Side-chain chemistry at a nanobody interface with a GST N-terminal domain-containing protein

A surface that mixes oily and charged side chains poses a chemical problem: a binder must cover the nonpolar groups without stripping water from charges that it cannot pair. The site considered here, on a GST N-terminal domain-containing protein, was such a surface, with helices and loops placing leucines and aromatic rings among acidic and basic residues.

Target sequence: MGFEHVEGTERGSVRLFALSTCGWCKRTRELLEELGVAYDYIYVDLLEGEERENVIEELKRWNPSLSFPTLVINDEEVVVGFDPLSIKSSLR

Starting nanobody (VHH) sequence: EVQLVESGGGLVQPGGSLTLSCAASGFTISEYLVAWYRQAPGKKRELVAGIFSGGGTFYMDSVKGRFTISRDNAKNSVYLQMNSLRAEDTAVYYCAALATTEGDFDDYWGQGTLVTVSS

Predicted structure:
């Protein structure tokens, strides 16, 4: 799937759908790393072909508006956009 | 005792300005990510702006260029300068101090301060 892993404290499945040029995506990564949380991220804009299509299809199931960042926690909770309160609350 | 107290809200005309304060006691505010949220009647709470412990600031698009966040460590306070206020800025404003250090889940909230923008 092309996700990159960032080491940290395991707080469940934490997956970030992002764009490599997105300032709010960078802010989200900075927060996760300050919190010391293990997470996976993928830069959708750097994918090509079928791989990109598959990732976008998965993202649509979580966030139909296809906006970035989108953070998926434990395959059930979704935080759309940069929101420190929602991110921290979901990772408790 | 640990407290986070907002102040500075009030009634102001469109185009006017207000300064909100967020004063901490019992903890050091500069060690936290401080974010302002607002909630208008019947609407969901929304993020407005914030300042990381390291001093970096961020602003949501709806307020960028009109609002400025600053921190005064000597007064253990964070401020939100709100200029060019519009009716849609009417809301209760809350500050939150969010712990970002590993293993620390202590977050502090104020009680809110009402801002009404009305002609």
């Amino acid at each position: 799937m092309g996700f990159e892993h960032v080491e940290g404290t395991e707080r469940g499945s934490v997956r970030l759908f992002a764009l490599s040029t997105c300032g709010w995506c960078k802010r989200t990564r900075e927060l996760l790393e300050e919190l010391g949380v293990a997470y996976d991220y993928i830069y959708v804009d750097l994918l090509e072909g079928e791989e990109r299509e598959n990732v976008i299809e998965e993202l649509k199931r979580w966030n139909p508006s296809l906006s970035f960042p989108t953070l998926v926690i434990n395959d059930e909770e979704v935080v759309v956009g940069f929101d420190p309160l929602s991110i921290k609350s979901s990772l408790r | 005792e640990v407290q986070l107290v907002e102040s500075g809200g009030g009634l102001v005309q469109p185009g006017g300005s207000l300064t909100l304060s967020c004063a901490a006691s019992g903890f050091t505010i500069s060690e936290y990510l401080v974010a302002w949220y607002r909630q208008a009647p019947g609407k969901k709470r929304e993020l407005v702006a914030g300042i990381f412990s390291g001093g970096g600031t961020f602003y949501m698009d709806s307020v960028k260029g009109r609002f400025t966040i600053s921190r005064d460590n000597a007064k253990n306070s964070v401020y939100l300068q709100m200029n060019s206020l519009r009716a849609e800025d009417t809301a209760v404003y809350y500050c939150a101090a969010l712990a970002t250090t590993e293993g620390d889940f202590d977050d502090y909230w104020g009680q809110g301060t009402l801002v009404t923008v009305s002609s």

All structures and binding effects described here were predicted by computation, and none was measured. Residues are numbered sequentially along each chain, without an antibody numbering scheme. Each variant was made from the working design, the best one up to that point, and compared with it.

The substitution L98Q, in the binder's CDR3, gave much lower predicted affinity. Leucine had rested against target P84 and K88, whereas the glutamine variant could not be placed reliably on the target. A polar amide was probably a poor match for the proline ring and the hydrocarbon stem of lysine.

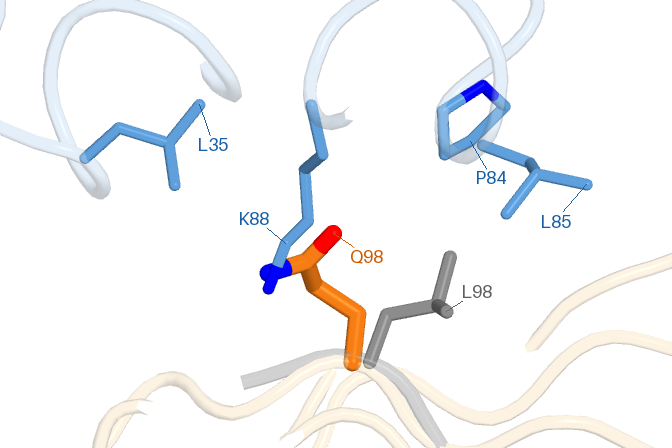
L98Q laid onto the earlier pose, with the old side chain gray, the new one orange and target L35, P84, L85 and K88 blue. Here and below, any dashes link polar atoms that lie close in one sampled model; the text counts only contacts that most of the models share.

Predicted affinity was lower with D107Q, also in CDR3. Aspartate had formed a salt bridge with target K88, which a neutral amide cannot do. No dependable bound structure emerged, so the lost charge pair was a likely but unconfirmed cause.

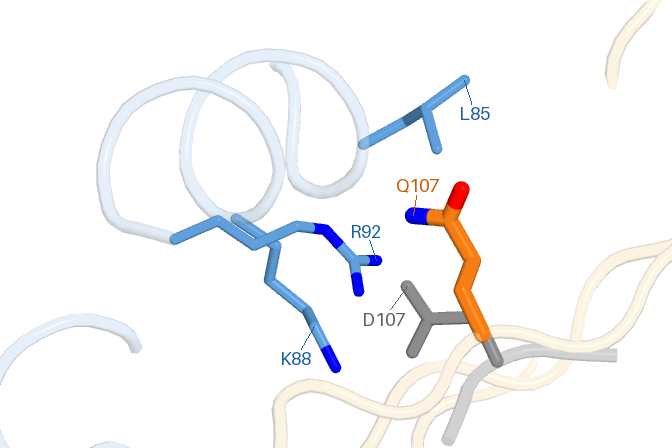
D107Q laid onto the earlier pose, near target L85, K88 and R92.

D104G, in the same loop, raised predicted affinity and entered the working design. Both aspartate and glycine only grazed target K88, so the contacts did not explain the gain. Glycine may have let the loop adopt a more favorable backbone shape.

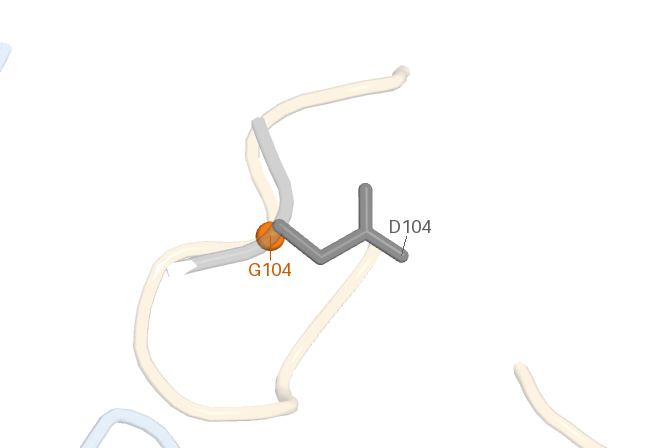
D104G, with no target residue close enough to be drawn.

In CDR2, F58L lowered predicted affinity. Phenylalanine had lain against the aromatic target residues W24 and F82, and with leucine the binding arrangement became uncertain. Since leucine is also hydrophobic, the result suggested that this patch needed the broad, flat face of a ring.

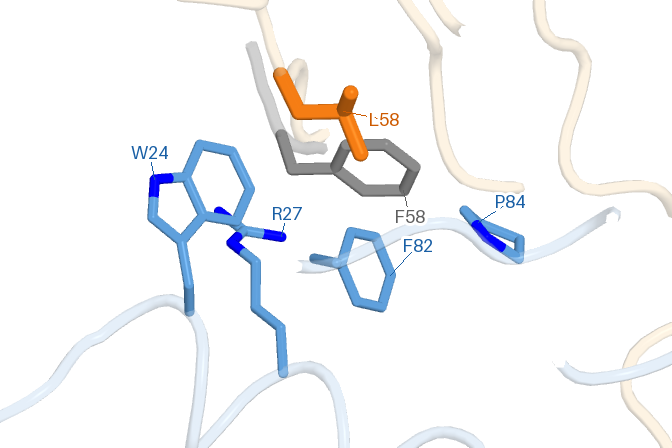
F58L beside target W24, R27, F82 and P84.

With T100S in CDR3, predicted affinity was much higher, and the substitution was carried forward. Threonine had packed against target E34 and L35, with a hydrogen bond to E34 and a backbone-to-backbone bond with L35. Serine, one methyl group smaller, only brushed these residues and target K88.

Nearby, binder T101 gained hydrogen bonds to target R11 and the L35 backbone, and binder D107 gained packing on target K88 while losing a salt bridge to R92. Binder L33 and F105 lost their packing on target P84 and R11, respectively. Removing the branch at position 100 plausibly allowed the loop to settle better as a whole.

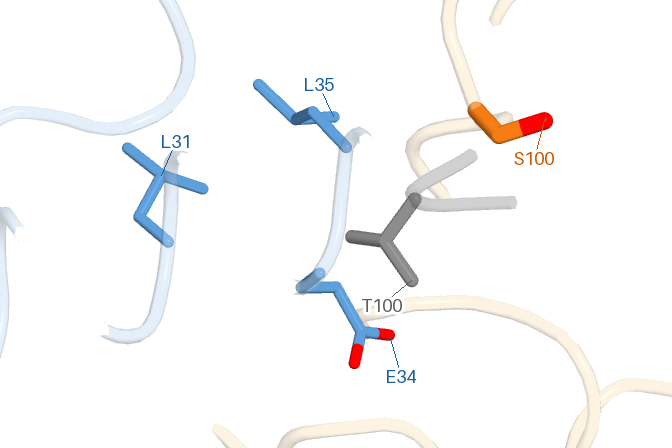
T100S beside target L31, E34 and L35.

The CDR2 variant S53H had lower predicted affinity. Serine had hydrogen-bonded to target E34 through both backbone and side chain. Histidine kept both bonds and added packing on E34, so the contacts offered no clear reason for the decline.

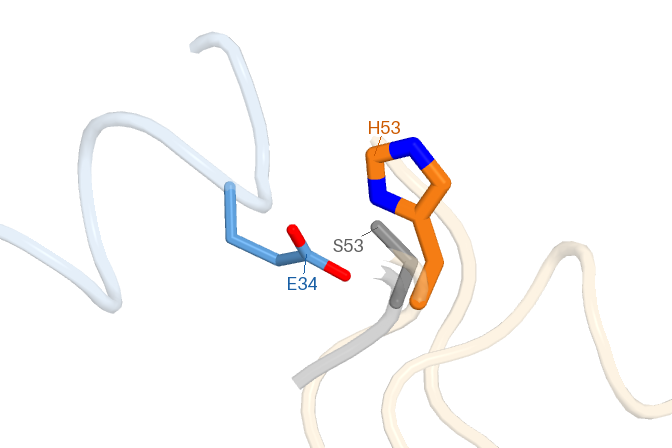
S53H beside target E34.

At the neighboring binder position, F52N made predicted affinity much lower. The phenyl ring had covered target E30, L31 and E34, while asparagine held no lasting contact. Binder S53 lost its hydrogen bonds to target E34, and binder T57 its backbone bond to target R27. New packing by binder L33, L98 and F105 did not compensate, suggesting that the ring had positioned CDR2 along the helix.

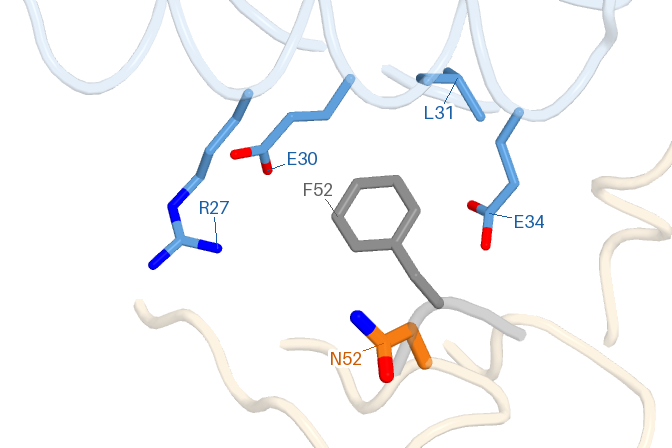
F52N beside target R27, E30, L31 and E34.

S53K left predicted affinity essentially unchanged, and serine stayed. Lysine retained the backbone hydrogen bond to target E34 but traded the side-chain bond for packing. Despite the opposite charges, no salt bridge appeared, a reminder that proximity alone does not make an ion pair.

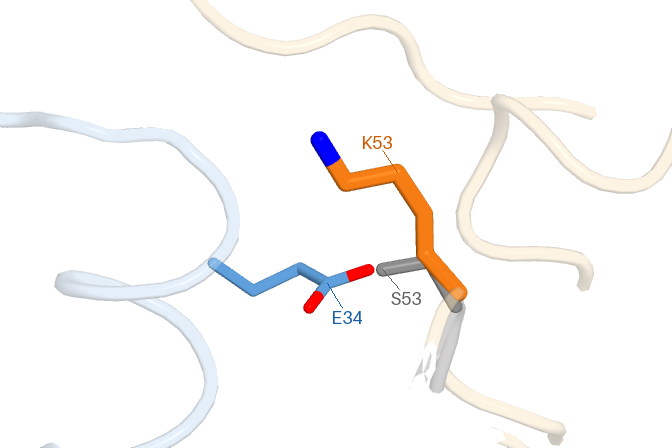
S53K beside target E34.

Back in CDR3, D107T resulted in much lower predicted affinity. Aspartate had both packed against target K88 and paired with its charge, and the threonine variant found no convincing placement. A short, neutral, branched side chain presumably could not replace that interaction.

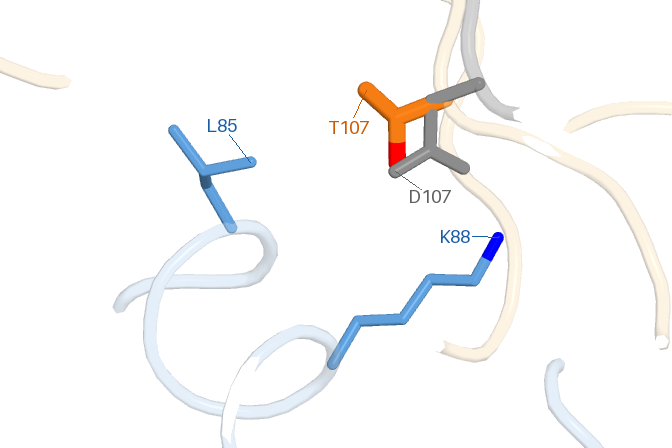
D107T laid onto the earlier pose, near target L85 and K88.

Predicted affinity was also much lower for D107W, whose bound arrangement remained unresolved. Tryptophan offered plenty of packing surface but no negative charge for target K88. Neutral residues of quite different shapes had now fared poorly here, pointing to charge as the important property.

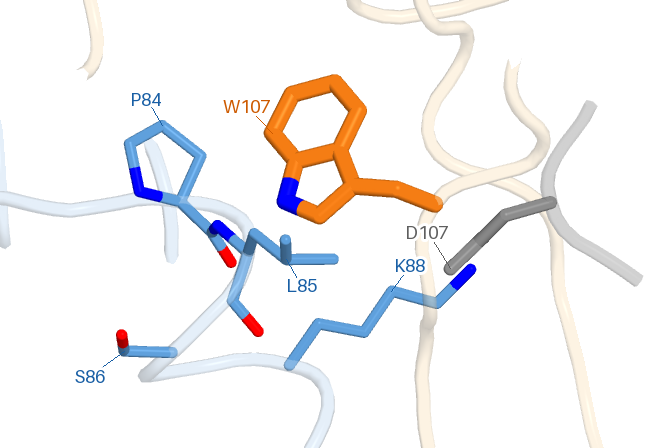
D107W laid onto the earlier pose, near target P84, L85, S86 and K88.

L98W made little difference to predicted affinity and was not kept. Leucine had packed on target P84, and the larger indole also reached L85 and K88, while binder G104 and F105 gained contacts. However, the binder's framework residue Y37 lost its hydrogen bonds to target D83 and the L85 backbone, and binder A99 lost its backbone bond to target K88. The gains and losses appeared to cancel.

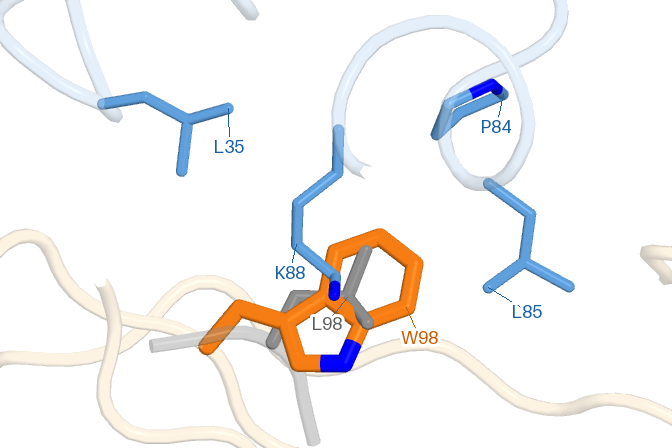
L98W beside target L35, P84, L85 and K88.

The CDR2 substitution G54E led to much lower predicted affinity. Glycine had scarcely reached target E34, and glutamate made no persistent contact, so direct interactions did not account for the drop. Repulsion from E34 was one possibility, and a turn that depended on glycine's backbone freedom was another.

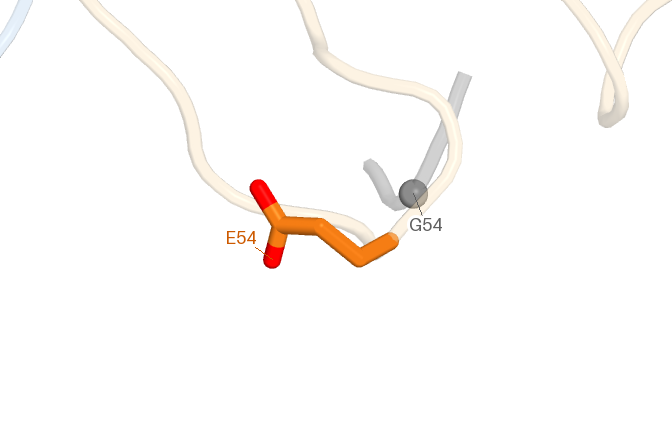
G54E, with no target residue near enough to be shown.

S100V, in CDR3, lowered predicted affinity. Valine packed on target L35, which serine had touched only lightly, but binder T101 lost its hydrogen bond to the L35 backbone and binder F58 its packing on target W24. Valine and threonine both branch at the beta carbon and both trailed serine, suggesting that bulk close to the backbone hindered the loop.

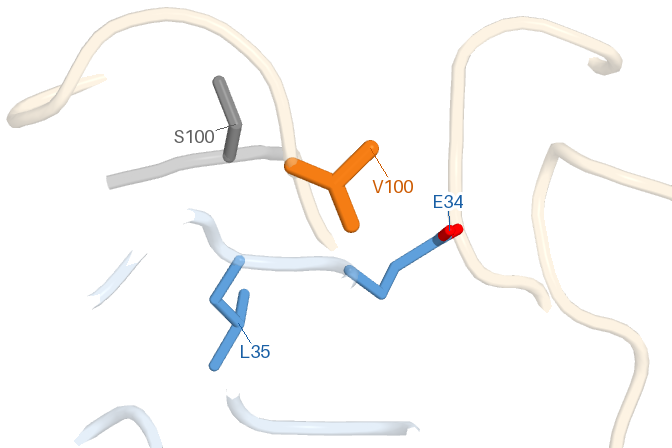
S100V beside target E34 and L35.

Further along CDR3, E102L gave lower predicted affinity. Glutamate had hydrogen-bonded to target T9, whereas leucine merely skimmed T9 and R11. Binder F105 gained packing on target R11 and L91, but this apparently did not repay the loss of the polar contact.

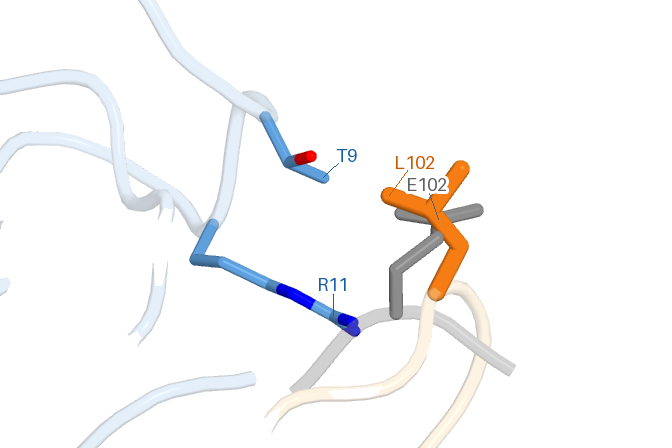
E102L beside target T9 and R11.

For F52W in CDR2, predicted affinity was much lower. Tryptophan still lay on target E30 and L31 but contacted F82 in place of E34. Backbone hydrogen bonds from binder S53, T57 and T101 to target E34, R27 and R11, respectively, disappeared, although binder L33 and F105 gained packing. Together with F52N, this implied a space closely fitted to a phenyl ring.

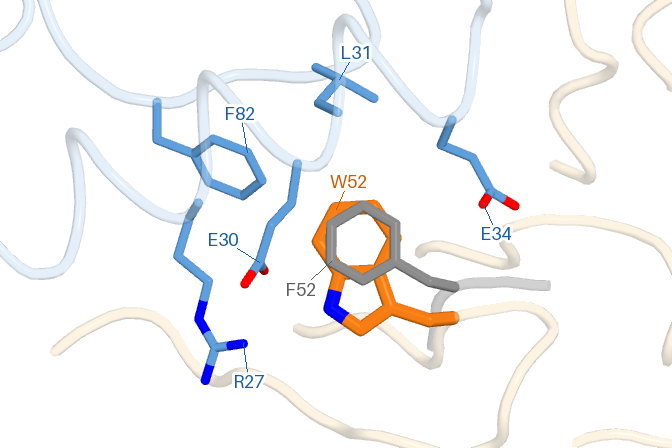
F52W beside target R27, E30, L31, E34 and F82.

In CDR1, L33K produced much lower predicted affinity. Leucine had leaned against target E34, and the lysine variant yielded no trustworthy complex. Although lysine could in principle pair with glutamate, the cost of burying its charge in a largely nonpolar space may have dominated.

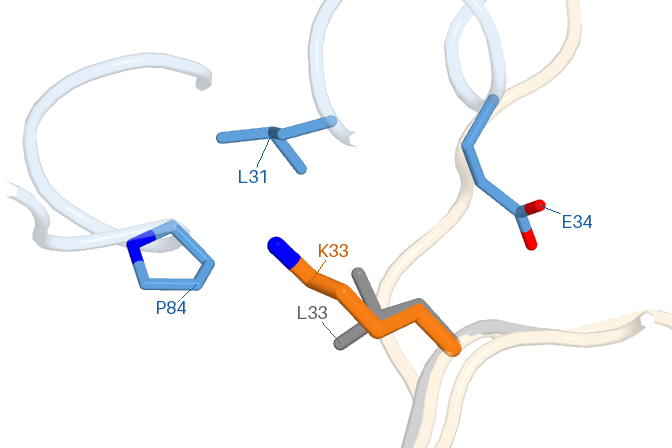
L33K laid onto the earlier pose, near target L31, E34 and P84.

Predicted affinity was higher with D107E in CDR3, and this variant became the working design. Glutamate preserved the salt bridge with target K88 while its packing moved from K88 to L85. Binder L98 shifted from target P84 toward L35 and K88, and binder G104 gained a backbone hydrogen bond to target R11. Binder A99 and T101 lost their bonds to target K88 and L35, respectively. The extra methylene probably let the acid keep its partner while reaching nonpolar surface.

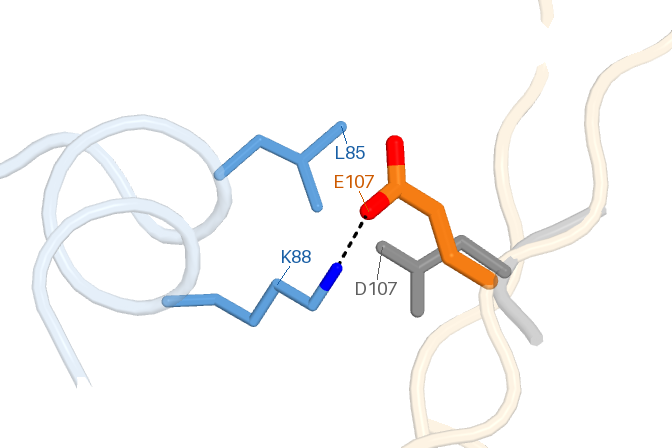
D107E beside target L85 and K88.

F58W, in CDR2, left predicted affinity about the same, so phenylalanine remained. It had packed on target R27 and F82, and tryptophan extended this to W24 and P84 without evident benefit. Alongside F58L, this suggested that an aromatic face mattered more than added size.

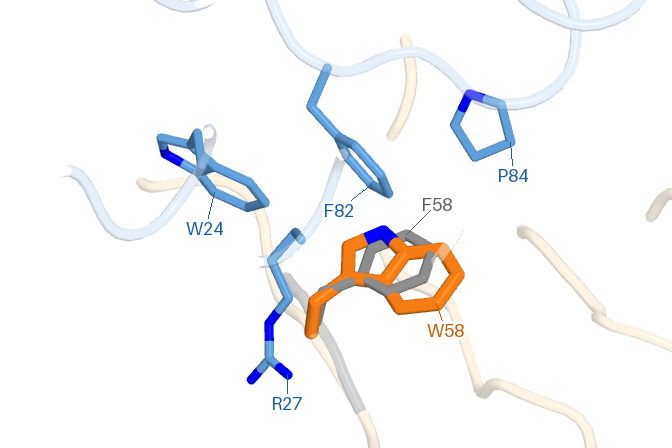
F58W beside target W24, R27, F82 and P84.

The best design overall carried T100S+D104G+D107E, and its predicted affinity was much higher than that of the start, with a confidently modelled interface.

Final sequence: EVQLVESGGGLVQPGGSLTLSCAASGFTISEYLVAWYRQAPGKKRELVAGIFSGGGTFYMDSVKGRFTISRDNAKNSVYLQMNSLRAEDTAVYYCAALASTEGGFDEYWGQGTLVTVSS

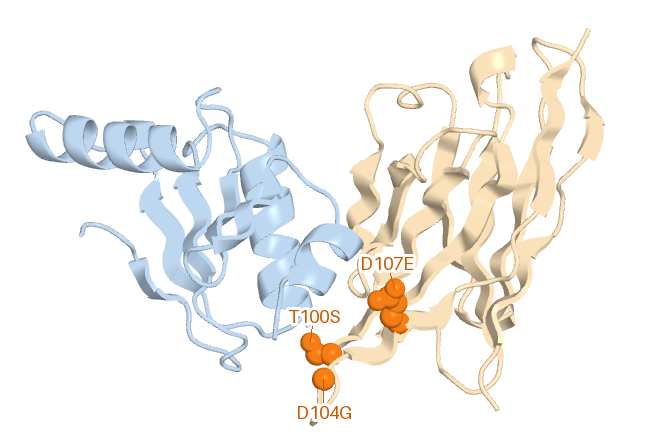
The final complex, with the target pale blue, the binder pale orange and side chains that differ from the start as orange spheres.

Taken together, the predictions favored fitted hydrophobic packing supported by specific polar contacts. Binder position 52 called for phenylalanine against target E30, L31 and E34, position 58 for an aromatic ring near target F82, and position 98 for a hydrophobe, leucine or tryptophan, near target L85 and K88. Binder position 107 needed an acid to pair with target K88, preferably glutamate, and glutamate was also preferred to leucine at binder position 102. The binder's framework residues Y37, L47, M60 and W109 covered target W24 and the stretch from F82 to L85, though they were never varied.

In the binder's loops, the predictions favored small residues: serine at 100, glycine at 54 and 104, and serine at 53, where lysine was tolerated but histidine did less well. They argued against neutralizing position 107, placing lysine at 33 or glutamine at 98, branching position 100, or changing the ring at 52, and they gave no assurance that a larger side chain with more contacts would raise predicted affinity.